Reading substitutions in a minibinder against L-dopachrome isomerase

The binder covers a surface of Spodoptera L-dopachrome isomerase made largely of loops, where lysines and arginines lie among nonpolar side chains. The binder itself is a helical protein of 71 residues.

Target sequence: MPIFKLFTNLPKSQIPTDFVNKILPVLSRTVKKPAHLFICMVSSDCSLSFGGNSTDPSAVATLESIGNFGVEENRIIAKEVTEFIEKELGIPRDNFLMSFYDKRGRDIAKGGVTRFPAT

Starting binder sequence: SLYEMAKNYKVKDIDTVSDTAFDLMEAAKSEEEIQIVKRIIKGPMKILSEKEQKMVIKYLKMLAKIQRKKL

Predicted structure:
């Protein structure tokens, strides 16, 4: 169950209502997991300082997955996500940061069941 | 298909094997597909210790029981 969270200082009115679904093909293609397994969230109107700049359009994102990450994999994911964010939201690539969290099975649960075997 | 879905997962340890097992079992739409998931996981399971393989077998049984209730 991969999780993508985006936080931006853009007002809600500048976020396409379908943005959380439009990014699914990008995430699915690059992380190489089925699109329906992703949870995607966008939080607009954030109080955000991007290295001291709090007025220009900017965003920070996190991407969590159990596996399918690596040096080259993350480079490709970062490139395509950054390009999509720039195209769809108008946020300059230099004002966008994302971080990757390679999770363990014990760190993720759905329906009260963790992704790690119990005894 | 479950086979196509599975081949895109990079398994290297019990965490990635278990994550793959969870996602495949959740996608299974019939008892036949539940059995296919068990067969698919047998290969990746071989990279695990004997103790870890027993843990994954128990996990698959639990996941299958949960999935059968949804069918």
């Amino acid at each position: 169950m991969p999780i993508f969270k985006l936080f931006t200082n853009l007002p809600k009115s500048q976020i396409p209502t379908d943005f959380v679904n439009k990014i699914l093909p990008v995430l699915s293609r690059t992380v190489k997991k089925p699109a329906h397994l992703f949870i995607c969230m966008v939080s607009s109107d954030c109080s955000l300082s991007f290295g001291g700049n709090s007025t220009d359009p900017s965003a920070v994102a996190t991407l969590e997955s159990i596996g399918n990450f690596g040096v080259e994999e993350n480079r490709i994911i970062a490139k395509e996500v950054t390009e999509f964010i720039e195209k769809e939201l108008g946020i300059p690539r230099d004002n966008f940061l994302m971080s990757f969290y390679d999770k363990r099975g014990r760190d993720i649960a759905k329906g009260g069941v963790t992704r790690f075997p119990a005894t | 298909s479950l086979y196509e879905m599975a081949k895109n997962y990079k398994v290297k340890d019990i965490d990635t094997v278990s994550d793959t097992a969870f996602d495949l079992m959740e996608a299974a739409k019939s008892e036949e597909e539940i059995q296919i998931v068990k067969r698919i996981i047998k290969g990746p399971m071989k990279i695990l210790s004997e103790k870890e393989q027993k843990m994954v077998i128990k996990y698959l049984k639990m996941l299958a029981k949960i999935q059968r209730k949804k069918l």

All structures and binding effects described here are computed predictions, and none has been measured. Each trial alters the template, meaning the best binder so far, and is judged against it.

Trial 1. Suppose someone swapped in S18A/D19M. Would that be an upgrade for binding? Result: No, a predicted downgrade. In the template's second helix, Ser18 rests against target Pro117, while Asp19 forms salt bridges with target Lys33 and Arg115. The variant has no reliable pose. Losing the negative charge may matter, but neither substitution is isolated.

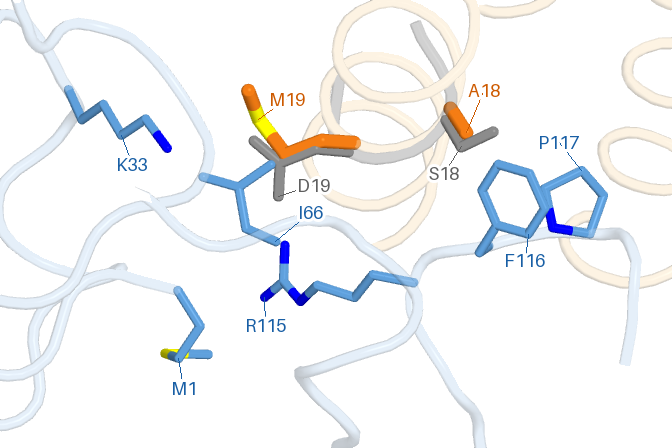
S18A/D19M near target Lys33, Arg115 and Pro117, with old side chains gray, new ones orange and target residues blue. These views use one predicted model apiece and draw its polar contacts as dashes; some don't hold up in repeat predictions, and the text doesn't count them.

Trial 2. Can you tell whether D19E damages the interface? Result: Yes, predicted binding suffers. Glutamate keeps the charge that pairs binder Asp19 with target Lys33 and Arg115, yet no convincing complex emerges. Its extra length may fit poorly in this template.

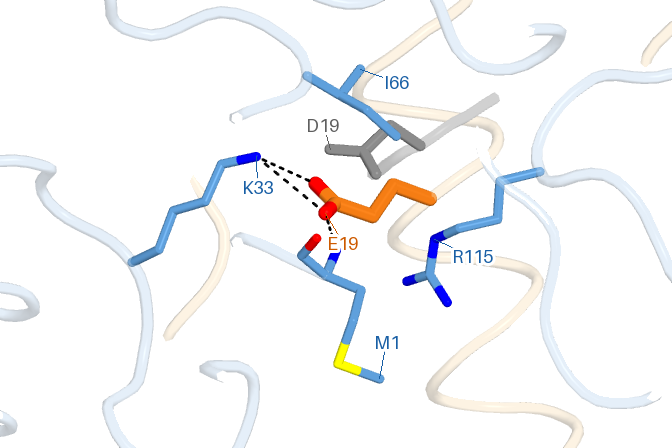
D19E with target Met1, Lys33, Ile66 and Arg115.

Trial 3. Is F22Y/D23N tolerated without loss of affinity? Result: No, predicted affinity is lost. In the second helix, binder Phe22 lies against target Val113 and Arg115, and binder Asp23 touches target Leu37 and pairs with Arg115. Asparagine cannot make that salt bridge, and the variant's placement is uncertain.

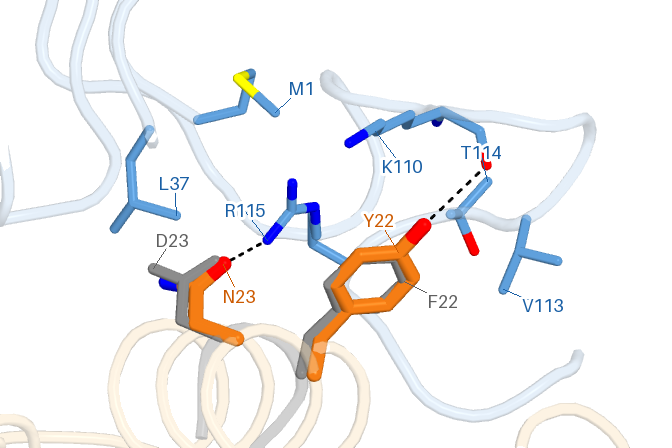
F22Y/D23N near target Leu37, Val113 and Arg115.

Trial 4. Would F22Y alone be an upgrade? Result: No, more of a wash in the prediction, so the template stays. Tyrosine preserves the ring's packing on target Val113 and Arg115, and binder Lys12 gains a salt bridge to target Asp102. This points to D23N as the likely liability in trial 3.

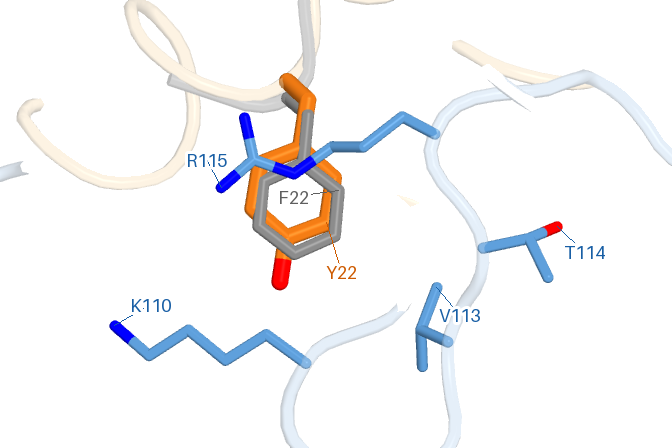
F22Y beside target Val113 and Arg115.

Trial 5. Does D15F/V56I damage the interface? Result: Yes, binding is expected to suffer. Binder Asp15, in the second helix, contacts target Arg104 and Phe116 and hydrogen-bonds to the Gly105 backbone. Binder Val56, in the fourth, only grazes target Pro117. Phenylalanine's side chain cannot hydrogen-bond that way, a possible reason the pair finds no dependable pose.

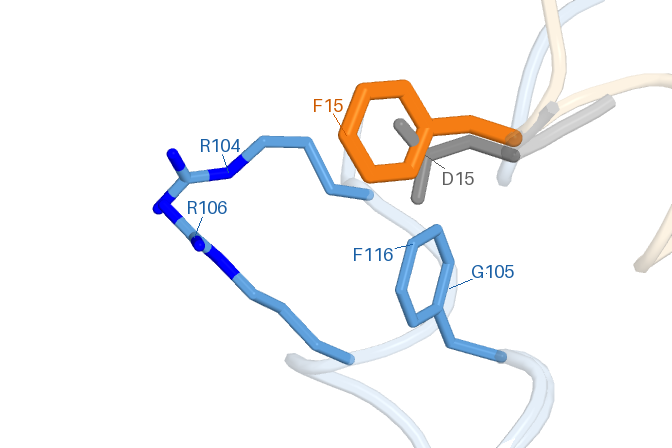
D15F near target Arg104, Gly105 and Phe116.

Trial 6. Is E26W/Y59D tolerated without loss of affinity? Result: No, computed affinity falls. Binder Glu26 pairs with target Lys110, while binder Tyr59, in the fourth helix, bonds to the target's Thr114 backbone and covers Arg115 through Pro117. The variant cannot be placed confidently, perhaps because it loses a salt bridge or puts charge beside nonpolar rings.

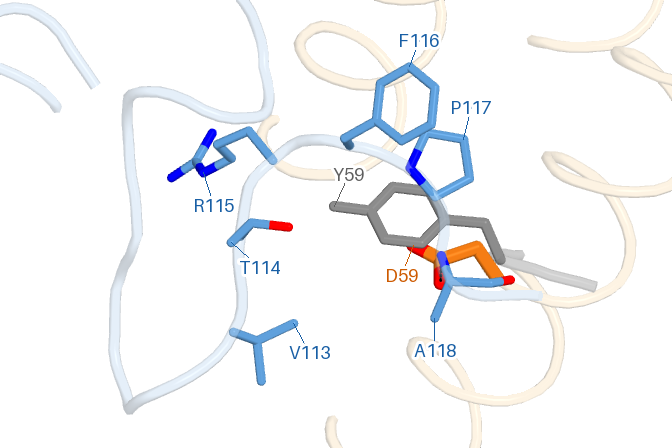
Y59D beside target Thr114 through Pro117.

Trial 7. Suppose someone swapped in G43R. Would binding benefit? Result: No, a predicted wash, and it is not kept. Neither glycine nor arginine at this position in the binder's third helix makes lasting contact with the target.

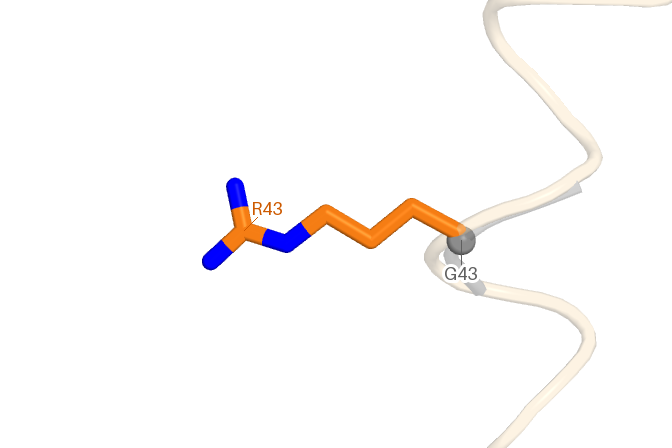
G43R, with no target residue close enough to draw.

Trial 8. Can you tell whether I14Y/D19K harms the interface? Result: Yes, modelled binding suffers. Binder Ile14, in the second helix, nestles against target Phe116 and Pro117. Tyrosine adds bulk there, and the lysine could repel target Lys33 and Arg115. Without a trustworthy pose, both explanations remain inferences.

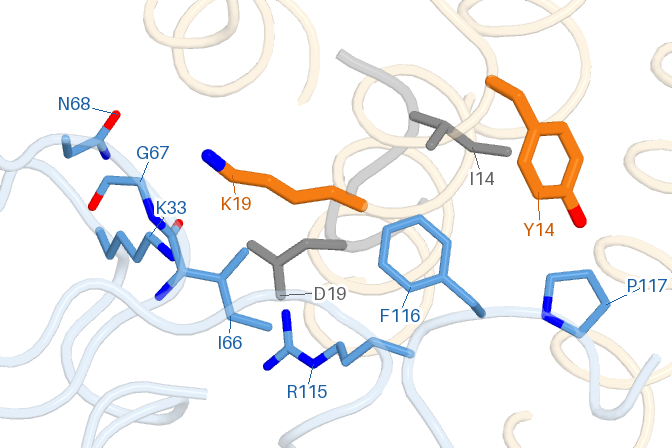
I14Y/D19K near target Lys33, Arg115, Phe116 and Pro117.

Trial 9. Is D15N tolerated without loss of affinity? Result: Yes, predicted affinity is about unchanged, and the template stays. Asparagine keeps the contact with target Arg104 and the bond to the Gly105 backbone, though it loses Phe116. Hydrogen bonding seems to matter more here than charge.

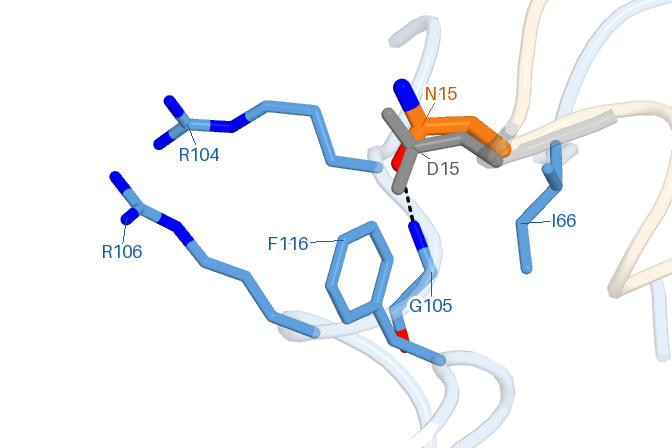
D15N with target Arg104, Gly105 and Phe116.

Trial 10. Would M5H/F22T be an upgrade? Result: No, a computed downgrade. Binder Met5, in the first helix, leans on target Pro34. Histidine is more polar, and threonine lacks the ring that covers target Val113 and Arg115. Either could explain why no clear pose forms.

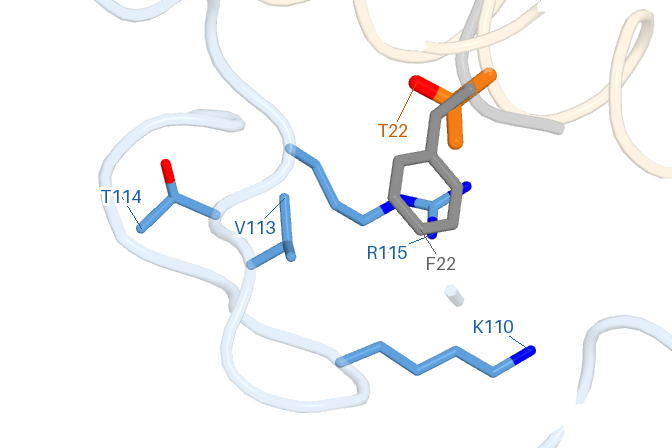
F22T beside target Val113 and Arg115.

Trial 11. Does I14E/D15S damage the interface? Result: Yes, binding is predicted to suffer, and the pose is unresolved. Glutamate replaces nonpolar packing on target Phe116 and Pro117 with a charge, while serine may be too short to reach the target's Gly105 backbone.

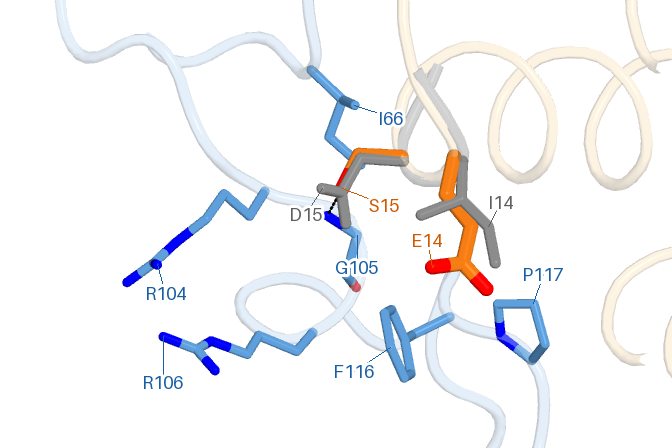
I14E/D15S near target Gly105, Phe116 and Pro117.

Trial 12. Is I14L/D23Y tolerated without loss of affinity? Result: No, expected affinity drops, with no reliable pose. Leucine reshapes the contact with target Phe116 and Pro117, and tyrosine removes an acid paired with target Arg115. The lost charge echoes trial 3, though leucine may contribute.

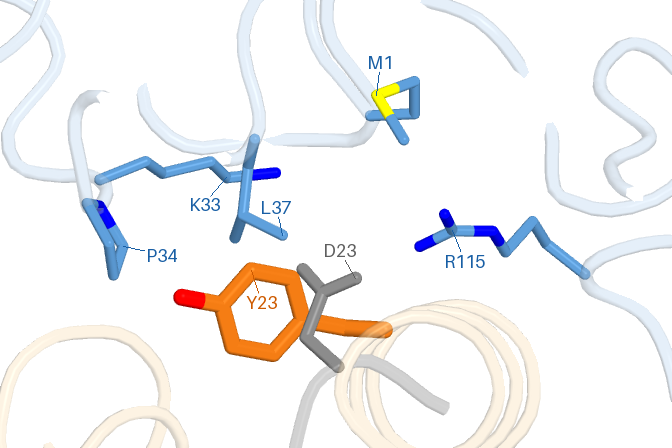
D23Y, laid onto the template's pose, near target Leu37 and Arg115.

Trial 13. Suppose someone swapped in K10Q/Y59A. Would that be an upgrade? Result: Yes, a predicted upgrade, and it becomes the template. In the binder's first loop, Gln10 gives up lysine's salt bridge to target Glu73 but keeps a backbone bond to Asn68, packs against it, and adds bonds to the Asn68 and Phe69 backbone. Binder Ala59 retains only target Pro117, so tyrosine's broad contact appears dispensable. Elsewhere, binder Lys12 pairs with target Asp102, and binder Asp15 leaves target Phe116. Glutamine's amide suits exposed backbone, but neither substitution can claim sole credit.

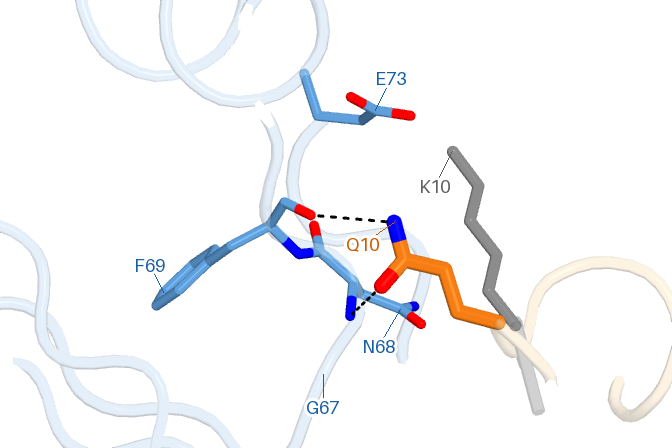
K10Q with target Asn68, Phe69 and Glu73.

Trial 14. Can you tell whether Q10S/D19G damages the interface? Result: Yes, predicted binding suffers. The shorter Ser10 still contacts target Asn68 but loses glutamine's bonds to the Asn68 and Phe69 backbone. Binder Gly19 forfeits its salt bridges and only brushes target Ile66 and Arg115. New bonds from binder Asp15 to target Arg106 apparently fail to compensate.

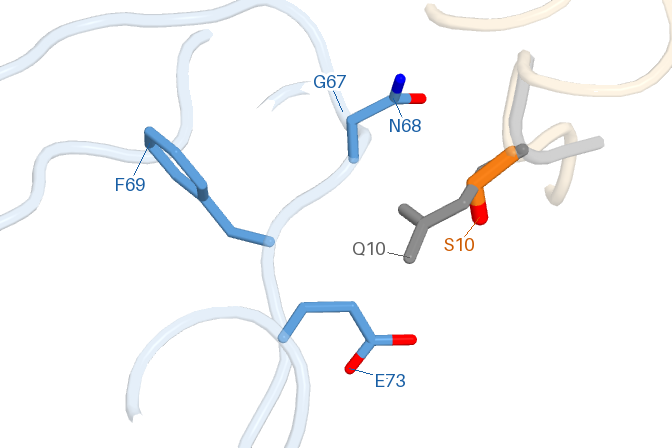
Q10S with target Asn68 and Phe69.

Trial 15. Is Y9Q tolerated without loss of affinity? Result: No, modelled affinity is lost. The ring of Tyr9, in the binder's first loop, lies on target Lys33 and Pro34, whereas glutamine merely skims that area. Binder Asn8 and Gln10 also lose bonds to target Asn68 and Phe69, respectively, suggesting that the ring steadies the loop.

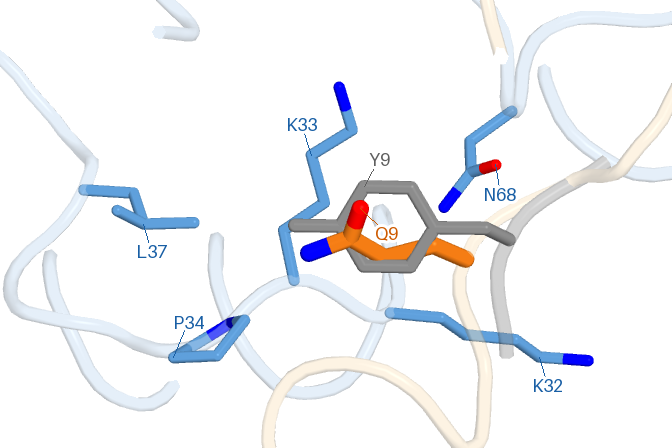
Y9Q near target Lys33, Pro34 and Asn68.

Trial 16. Would A27D be an upgrade for binding? Result: Yes, a computed upgrade, and it is carried forward. Ala27, in the binder's second helix, has no consistent partner, but aspartate hydrogen-bonds to target His36. Histidine can donate to a carboxylate, so this added bond plausibly explains the gain.

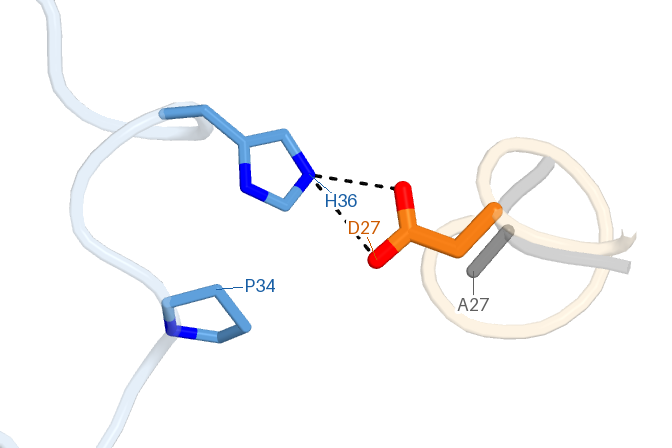
A27D beside target Pro34 and His36.

Trial 17. Does D23E/A59W damage the interface? Result: Yes, predicted binding suffers greatly. Binder Glu23 keeps target Leu37 and Arg115 and adds Lys33 and the Met1 backbone, while binder Trp59 spreads over target Arg115 through Pro117. However, binder Glu26 loses its salt bridge to Arg115, and binder Lys58 its bond to the target's Thr119 backbone. The larger side chains may displace their neighbors, but the contacts do not explain so large a drop.

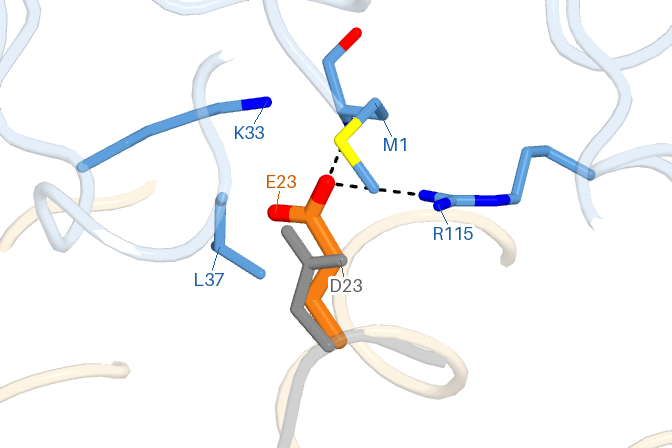
D23E with target Met1, Lys33, Leu37 and Arg115.

Trial 18. Is N8G/D19E tolerated without loss of affinity? Result: Yes, predicted affinity even improves, and both are kept. Gly8, in the binder's first helix, loses contact with target Lys32 but retains its backbone bond to Asn68. Binder Glu19 keeps target Ile66 and Arg115, trading the Lys33 salt bridge for a bond to the Met1 backbone. Binder Ser18 loses a bond to the Arg115 backbone. Since D19E alone fares worse in trial 2, its effect seems to depend on Gly8 or the substitutions adopted since.

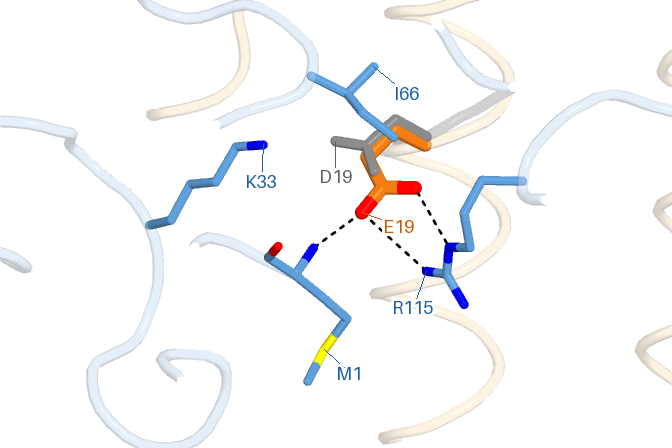
D19E with target Met1, Lys33, Ile66 and Arg115.

The best design overall carries N8G/K10Q/D19E/A27D/Y59A. It is predicted to bind far better than the starting binder, with a confidently modelled interface.

Final binder sequence: SLYEMAKGYQVKDIDTVSETAFDLMEDAKSEEEIQIVKRIIKGPMKILSEKEQKMVIKALKMLAKIQRKKL

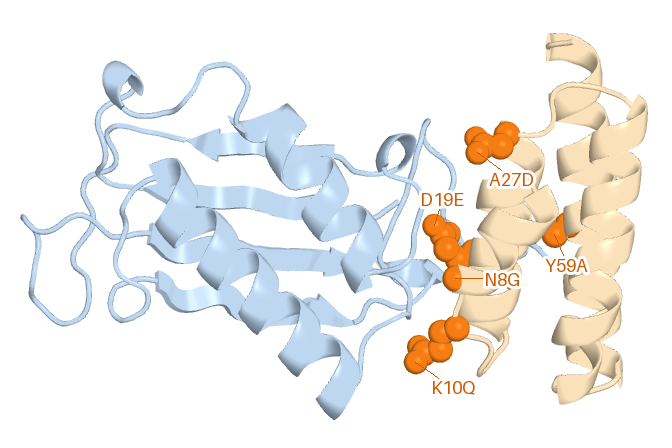
The final complex, with target pale blue, binder pale orange and side chains that differ from the start as orange spheres.

The predictions favor an acidic face on the binder's second helix: positions 19, 23 and 26 around target Arg115 and Lys110, and Asp27 against target His36. In the binder's first loop, they favor Tyr9 on target Lys33 and Pro34, with Gln10 bonding to the target's Asn68 and Phe69 backbone. Binder position 15 accepts aspartate or asparagine facing target Gly105, and position 22 accepts phenylalanine or tyrosine against target Arg115. Binder Ile14 stays on target Phe116 and Pro117, while small residues suffice at binder positions 8 and 59.

The predictions disfavor replacing Tyr9 with glutamine. Variants that remove the binder's acids at 19, 23 or 26, replace Ile14, or put aspartate or tryptophan at 59 also fare worse, although each of those changes comes with a second substitution. Even lengthening an acid calls for care, since its predicted effect depends on the rest of the binder.